Shaping a nanobody against a DUF1801 domain-containing protein

A tyrosine on a helix marks this site on a DUF1801 domain-containing protein from Xanthomonadaceae, offering both a ring for packing and a hydroxyl for hydrogen bonding. All structures and binding outcomes here come from a computational model, not from measurement.

The target sequence is: MKTPRQSAATTNSTAAETQPNLFAALRSLMIPYRSRLDVVHDEDDHFYANCRHLDAKGKAQFFGAVKVSGRKHVVHFMPVYDFPELLSDISPALKKRMQGKSCFNFDALDPALLQELQHLVEQGVARYENAGKL

The starting nanobody is: EVQLQASGGGLVQAGGSLRLSCAASGSTYTIFGAAWYRQSPGKERELVAKSHNGSTTYADSVKGRFTISNDAAKNTVDLQMNSLKPEDTAVYYCNADVWIDDGDYAGDEDVWGQGTQVTVSS

Co-folded model of the target and the binder:
Amino acid sequence: MKTPRQSAATTNSTAAETQPNLFAALRSLMIPYRSRLDVVHDEDDHFYANCRHLDAKGKAQFFGAVKVSGRKHVVHFMPVYDFPELLSDISPALKKRMQGKSCFNFDALDPALLQELQHLVEQGVARYENAGKL
Amino acid sequence: EVQLQASGGGLVQAGGSLRLSCAASGSTYTIFGAAWYRQSPGKERELVAKSHNGSTTYADSVKGRFTISNDAAKNTVDLQMNSLKPEDTAVYYCNADVWIDDGDYAGDEDVWGQGTQVTVSS
């Protein structure tokens, strides 16, 4: 039984999760793994998740985030911070979007870069699984 | 703006210990990666210890003697240096990857602190 409020105007973006808008597209990169993550924020402009496995000191380990910041959208993806060799073969175009060691900035939907970033996310998740973090 | 301040240096006899501290200031940041480097006169800056989201790496010359640690409550990254040797004499610099979110910009940045002198006498 569905709640009657799920079709209410509070979802304003009626197809927000299936919309081709930039935030939703970037968020969709991490959603397949949601059940194995500890999702801390999942809002219209901010997705933030930790790994469920704790570090050796019992602390939560950041996995990744997608955040709207002005006109830009930032993807933080910690597997490439921990395993920088994952970045060895990324295209110059995707590398140009990087800010620092683990953040990618976008100001427009680019299907080719999104597909490339999706592959990178898949590789990073596999590395985190192999390391026991997922 | 995020600024890193390194402290805890000084003069110590060989075999002694020092604890360096690197503190970040500012209300819109989180340290998620950090490193300590050192530089002796006439030499290039070298990595001493690095912390990557729970993982640590040490230069061979300091393994077993130095320990990098993170204090989330104080938002600091410390370097405990034990069994110090004269060859550890150097200016020590902290470096951190910080998550900055100031409303116009959200991303990670590579930030450096001022150096702190460590002198180990025999």

Numbering is sequential along each chain, not by an antibody scheme. Initially, the binder's Phe32 (CDR1), His52 (CDR2) and Asp97 (CDR3) surround that tyrosine, Tyr81. Each candidate is compared with the working design, the best so far.

Changing glycine 33 to lysine in CDR1 is predicted to be harmful. The glycine only grazes target Tyr81, and the variant has no reliable placement. There may be little room for a side chain here.

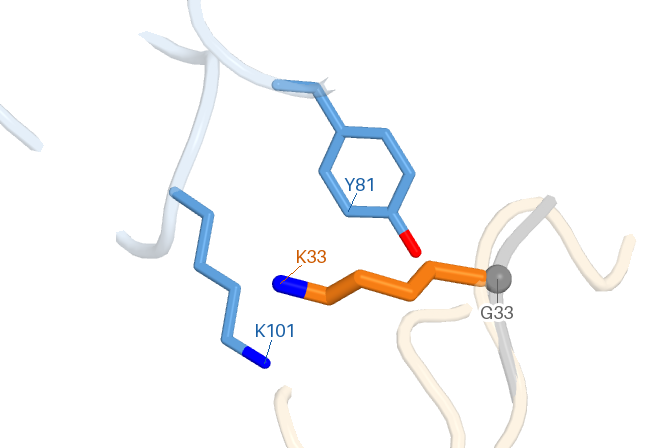
Glycine 33 to lysine, overlaid on the earlier pose near target Tyr81 and Lys101, with the old residue gray, the new orange and the target blue. Dashes in these pictures mark polar contacts in a single prediction; a bond that most other predictions lack is treated as absent in the text.

In CDR2, serine 51 to valine with asparagine 53 to isoleucine is predicted to be harmful. Binder Ser51 has no stable contact, whereas Asn53 hydrogen-bonds to target Asp82, which an isoleucine side chain cannot do. The new pose is uncertain, and neither change is isolated.

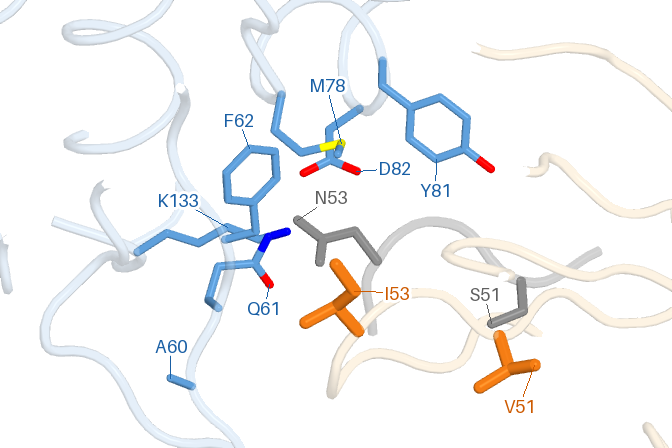
Serine 51 to valine and asparagine 53 to isoleucine, near target Tyr81 and Asp82.

Tryptophan 99 to phenylalanine with aspartate 104 to tyrosine, both in CDR3, is predicted to be very helpful. The smaller ring keeps target His76 and exchanges Tyr48 and Phe62 for Val74 and Cys103, perhaps fitting the strands better. Binder Tyr104 makes no lasting contact where aspartate brushed target Ser69, but may still contribute. Both changes enter the working design.

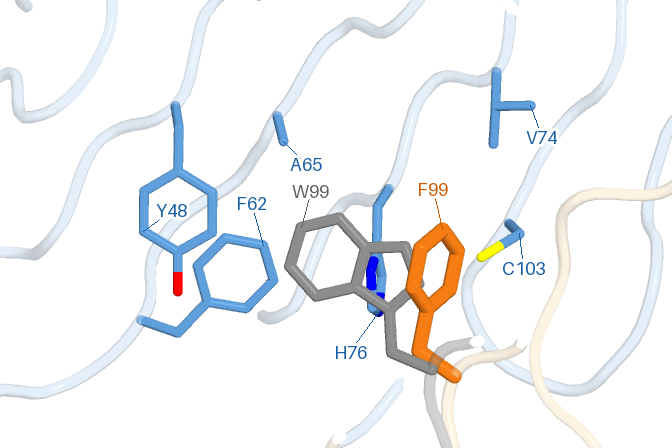
Tryptophan 99 to phenylalanine, among target Tyr48, Phe62, Val74, His76 and Cys103.

The prediction for aspartate 101 to methionine, in CDR3, is harmful. Methionine lies against target Lys67, Val68, Ser69 and Val74, but this packing apparently cannot replace the aspartate's salt bridge to Lys67 and hydrogen bond to Ser69.

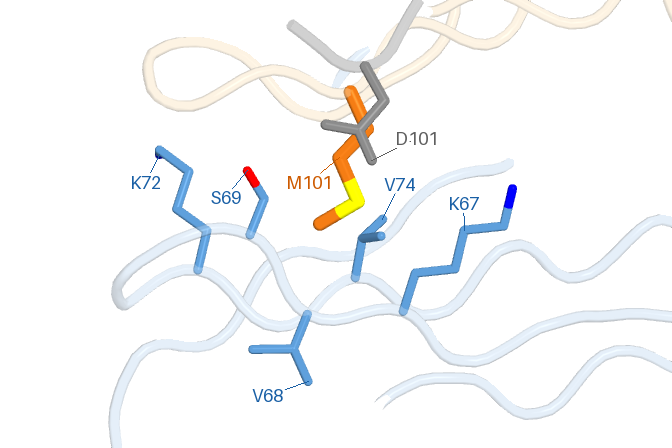
Aspartate 101 to methionine, beside target Lys67, Val68, Ser69 and Val74.

Phenylalanine 32 to valine with glycine 33 to arginine is predicted to be very harmful. No dependable pose emerges. Valine is probably too short to span target His76, Met78 and Tyr81 as the ring does, and arginine may crowd Tyr81.

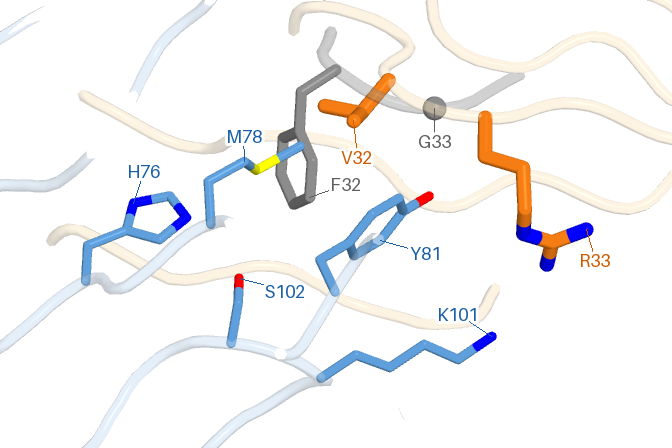
Phenylalanine 32 to valine and glycine 33 to arginine, near target His76, Met78 and Tyr81.

Combining aspartate 101 to arginine with tyrosine 105 to phenylalanine is predicted to be strongly harmful. The salt bridge to target Lys67 disappears, and arginine may be repelled there. The pose shifts, with binder residue 105 skimming target Val74 instead of Gln99.

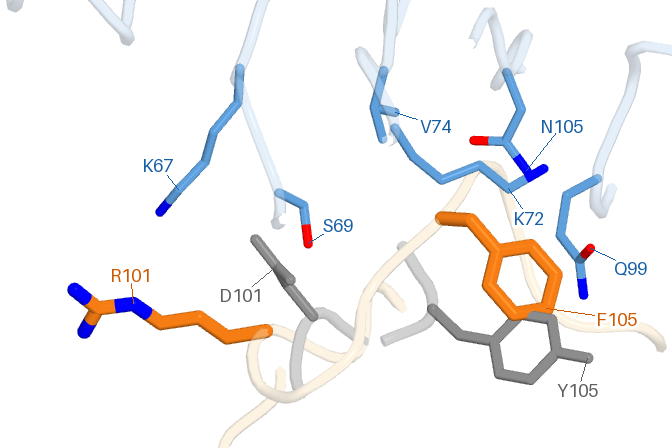
Aspartate 101 to arginine and tyrosine 105 to phenylalanine, near target Lys67, Val74 and Gln99.

A candidate carrying asparagine 53 to serine and serine 55 to tryptophan is predicted to be helpful. Binder Ser53 keeps the hydrogen bonds to target Asp82 and Lys133, giving up Met78 and Tyr128 while reaching Gln61. Binder position 55, previously without a steady partner, now covers target Asp82, Phe83, Ala131 and Lys133, a plausible source of the gain. Both changes are kept.

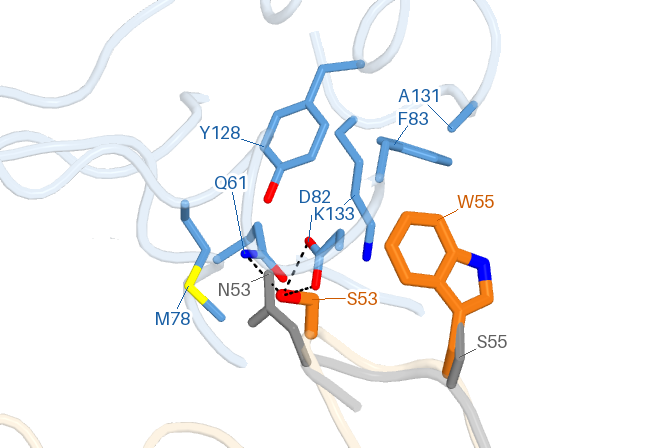
Asparagine 53 to serine and serine 55 to tryptophan, near target Asp82, Phe83, Ala131 and Lys133.

Glycine 54 to isoleucine, in CDR2, is predicted to be harmful. Where glycine makes only glancing contacts, isoleucine presses against target Asp82, Phe83, Tyr128 and Lys133. However, binder His52 loses its hold on target Tyr81 and Asp82, suggesting that the new packing unsettles the loop.

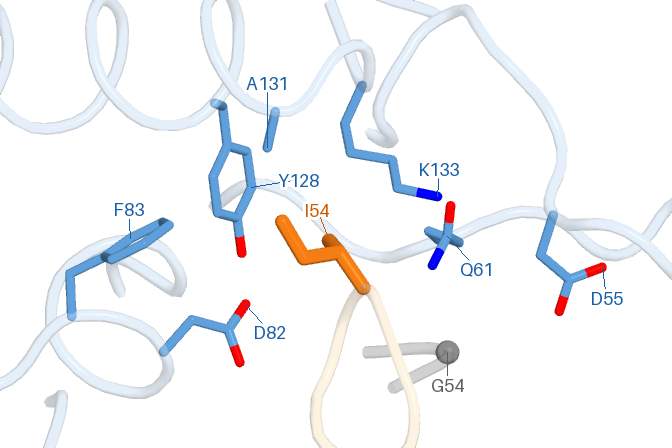
Glycine 54 to isoleucine, among target Asp82, Phe83, Tyr128 and Lys133.

Changing aspartate 108 to glutamate in CDR3 is predicted to be helpful. Either acid hydrogen-bonds to the target backbone from Lys101 to Cys103 and to the Ser102 side chain, so local contacts do not explain the gain. The extra length may let the binder settle differently: its Lys50 now meets target Tyr81, and its Ala106 backbone bonds to target Ser69 and Lys72, though other contacts lapse. The working design adopts Glu108.

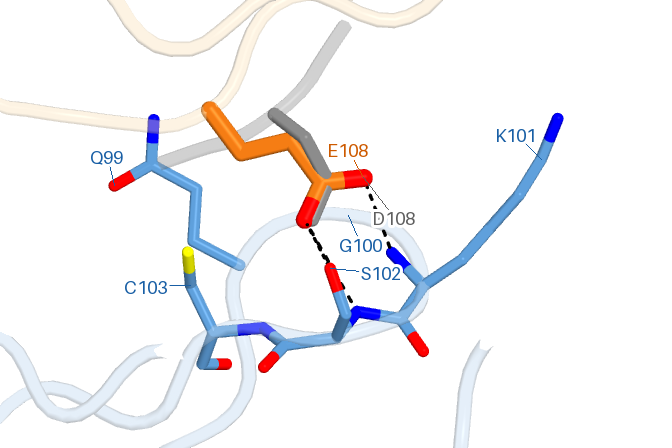
Aspartate 108 to glutamate, beside target Gln99 through Cys103.

Together, serine 53 to methionine and aspartate 97 to tyrosine are predicted to be very harmful. The variant cannot be placed with confidence. It removes the hydroxyl that bonds to target Asp82 and the carboxylate that engages target Tyr81 and Lys101, and either loss could matter.

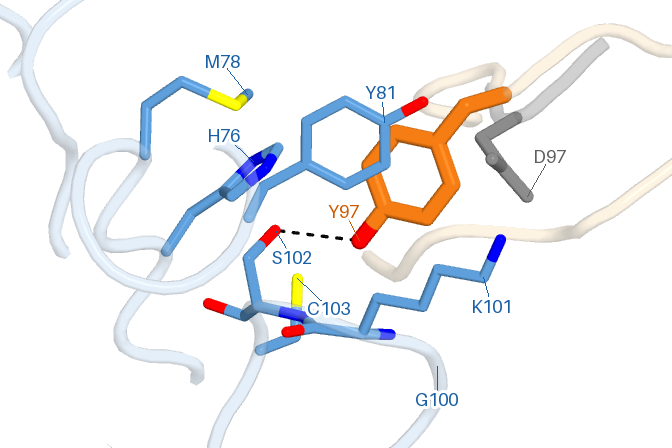
Aspartate 97 to tyrosine, near target Tyr81 and Lys101.

For phenylalanine 32 to methionine, the predicted effect is strongly harmful. Methionine still touches target His76 and Met78 but no longer packs against Tyr81. A flexible hydrophobic chain seems a poor substitute for a broad, flat ring.

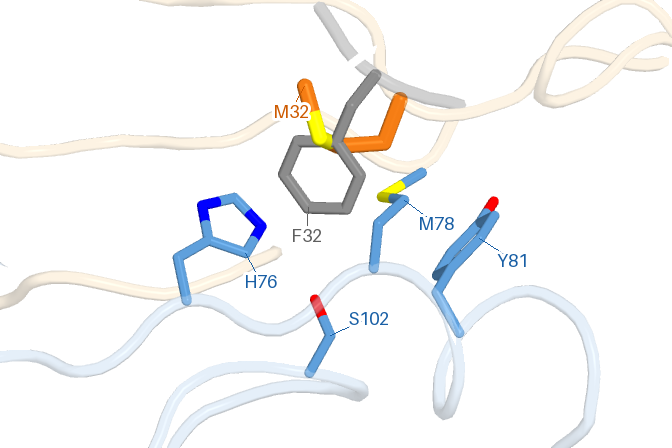
Phenylalanine 32 to methionine, beside target His76, Met78 and Tyr81.

Lysine 50 to isoleucine with glycine 54 to serine is predicted to be very harmful. Isoleucine removes a positive charge near target Lys101 but forfeits the packing on Tyr81. Binder Ser54 gains hydrogen bonds to target Asp82 and Lys133, while neighbouring Trp55 loses target Asp82 and Phe83. The lost packing may outweigh the polar gains.

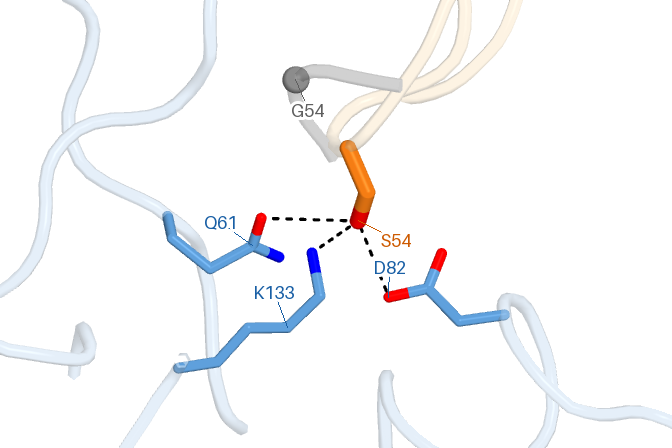
Glycine 54 to serine, near target Gln61, Asp82 and Lys133.

Pairing phenylalanine 32 to asparagine with serine 53 to leucine is predicted to be severely harmful. With no trustworthy pose, the cause can only be inferred: a small amide replaces the ring on target His76, Met78 and Tyr81, and leucine lacks a hydroxyl for target Asp82.

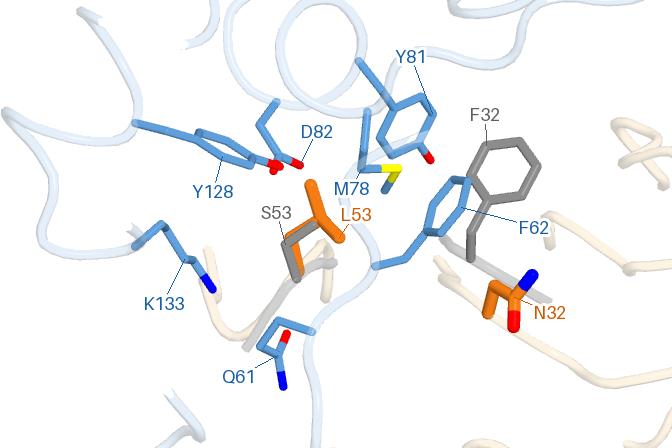
Phenylalanine 32 to asparagine and serine 53 to leucine, overlaid on the earlier pose near target Met78, Tyr81 and Asp82.

Glycine 33 to serine is predicted to be very harmful. Serine turns a faint touch on target Tyr81 into packing and a hydrogen bond, but the pose moves. Despite some new contacts, binder Lys50, Phe99 and Asp101 lose their packing on target Tyr81, Val74 and Lys67, respectively.

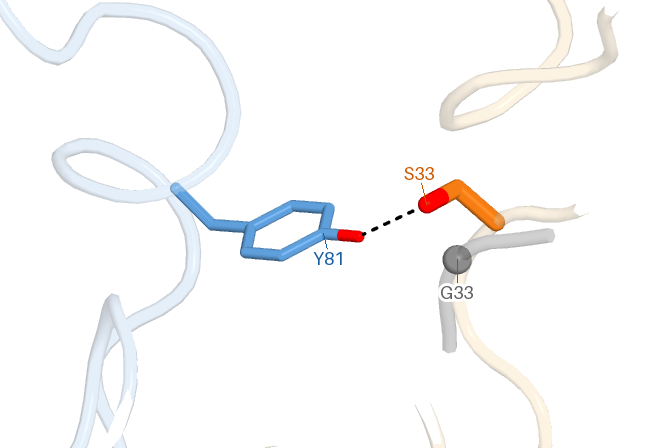
Glycine 33 to serine, beside target Tyr81.

With glycine 33 to phenylalanine, the prediction is strongly harmful. The ring rests on target Tyr81, yet binder Lys50, Trp55 and Asp101 each lose packing. Filling the space beside this glycine appears to disturb contacts across the interface.

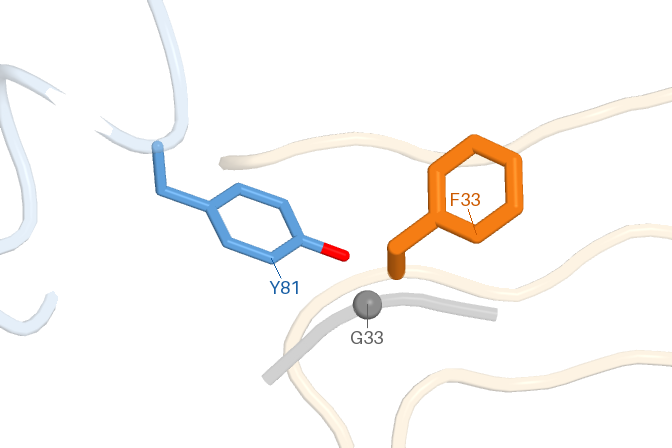
Glycine 33 to phenylalanine, beside target Tyr81.

Serine 53 to glycine with alanine 106 to serine is predicted to be very harmful. Binder position 53 loses its hydrogen bonds to target Asp82 and Lys133, while the CDR3 backbone at 106 keeps target Ser69 but releases Lys72. Both loops may be less well anchored.

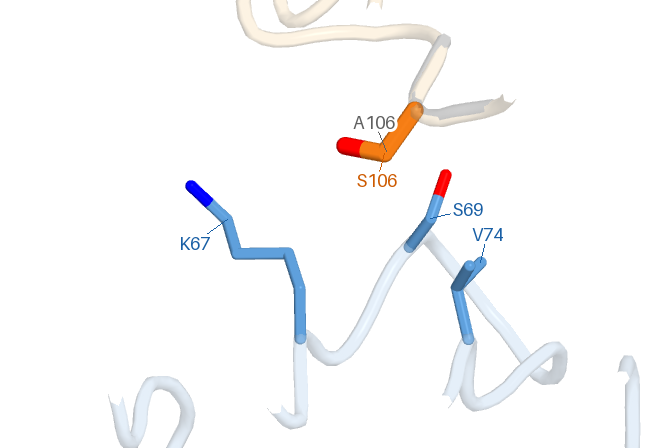
Alanine 106 to serine, near target Lys67, Ser69 and Val74.

A candidate with aspartate 97 to asparagine and phenylalanine 99 to threonine is predicted to be severely harmful. Its pose is unresolved. The neutral amide cannot form a salt bridge with target Lys101, and threonine probably cannot cover target Val74, His76 and Cys103 as the ring does.

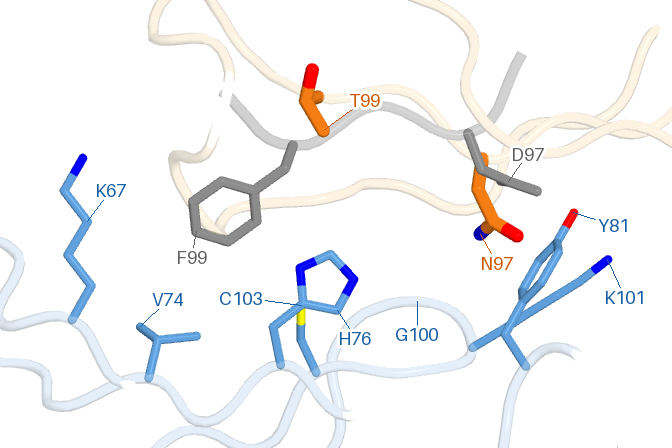
Aspartate 97 to asparagine and phenylalanine 99 to threonine, near target Val74, His76, Tyr81 and Lys101.

The best design overall carries Ser53, Trp55, Phe99, Tyr104 and Glu108. Its interface is confidently modelled, and its predicted binding is far better than that of the starting nanobody.

Its sequence is: EVQLQASGGGLVQAGGSLRLSCAASGSTYTIFGAAWYRQSPGKERELVAKSHSGWTTYADSVKGRFTISNDAAKNTVDLQMNSLKPEDTAVYYCNADVFIDDGYYAGEEDVWGQGTQVTVSS

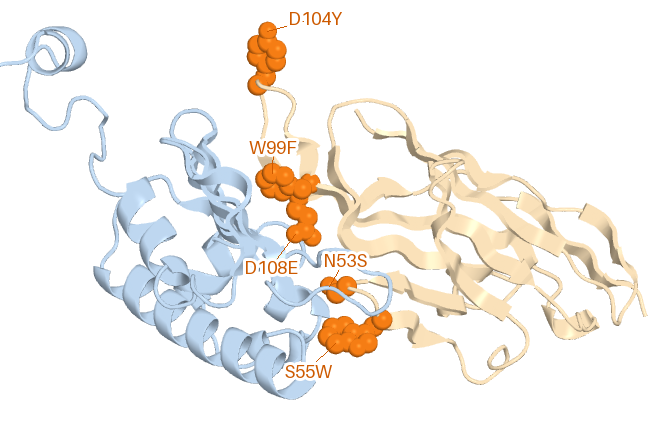
The final complex, with the target pale blue, the binder pale orange and the changed side chains as orange spheres.

The predictions favor a binder that surrounds target Tyr81 with an aromatic ring at 32, Lys50, His52 and an aspartate at 97 that also pairs with target Lys101. They favor two further acids: aspartate at 101 for target Lys67, and glutamate at 108 for the target backbone from Lys101 to Cys103. Phenylalanine at binder position 99 suits the strand surface, a small hydrogen-bonding side chain at 53 suits target Asp82, and tryptophan at 55 covers the patch around target Phe83. The evidence for binder positions 50, 53, 55, 97 and 99 comes only from paired changes, and His52 is never varied. The predictions argue against replacing binder Gly33 or Gly54, removing the ring at 32, or giving up the salt bridges, even when the substitute makes new contacts of its own.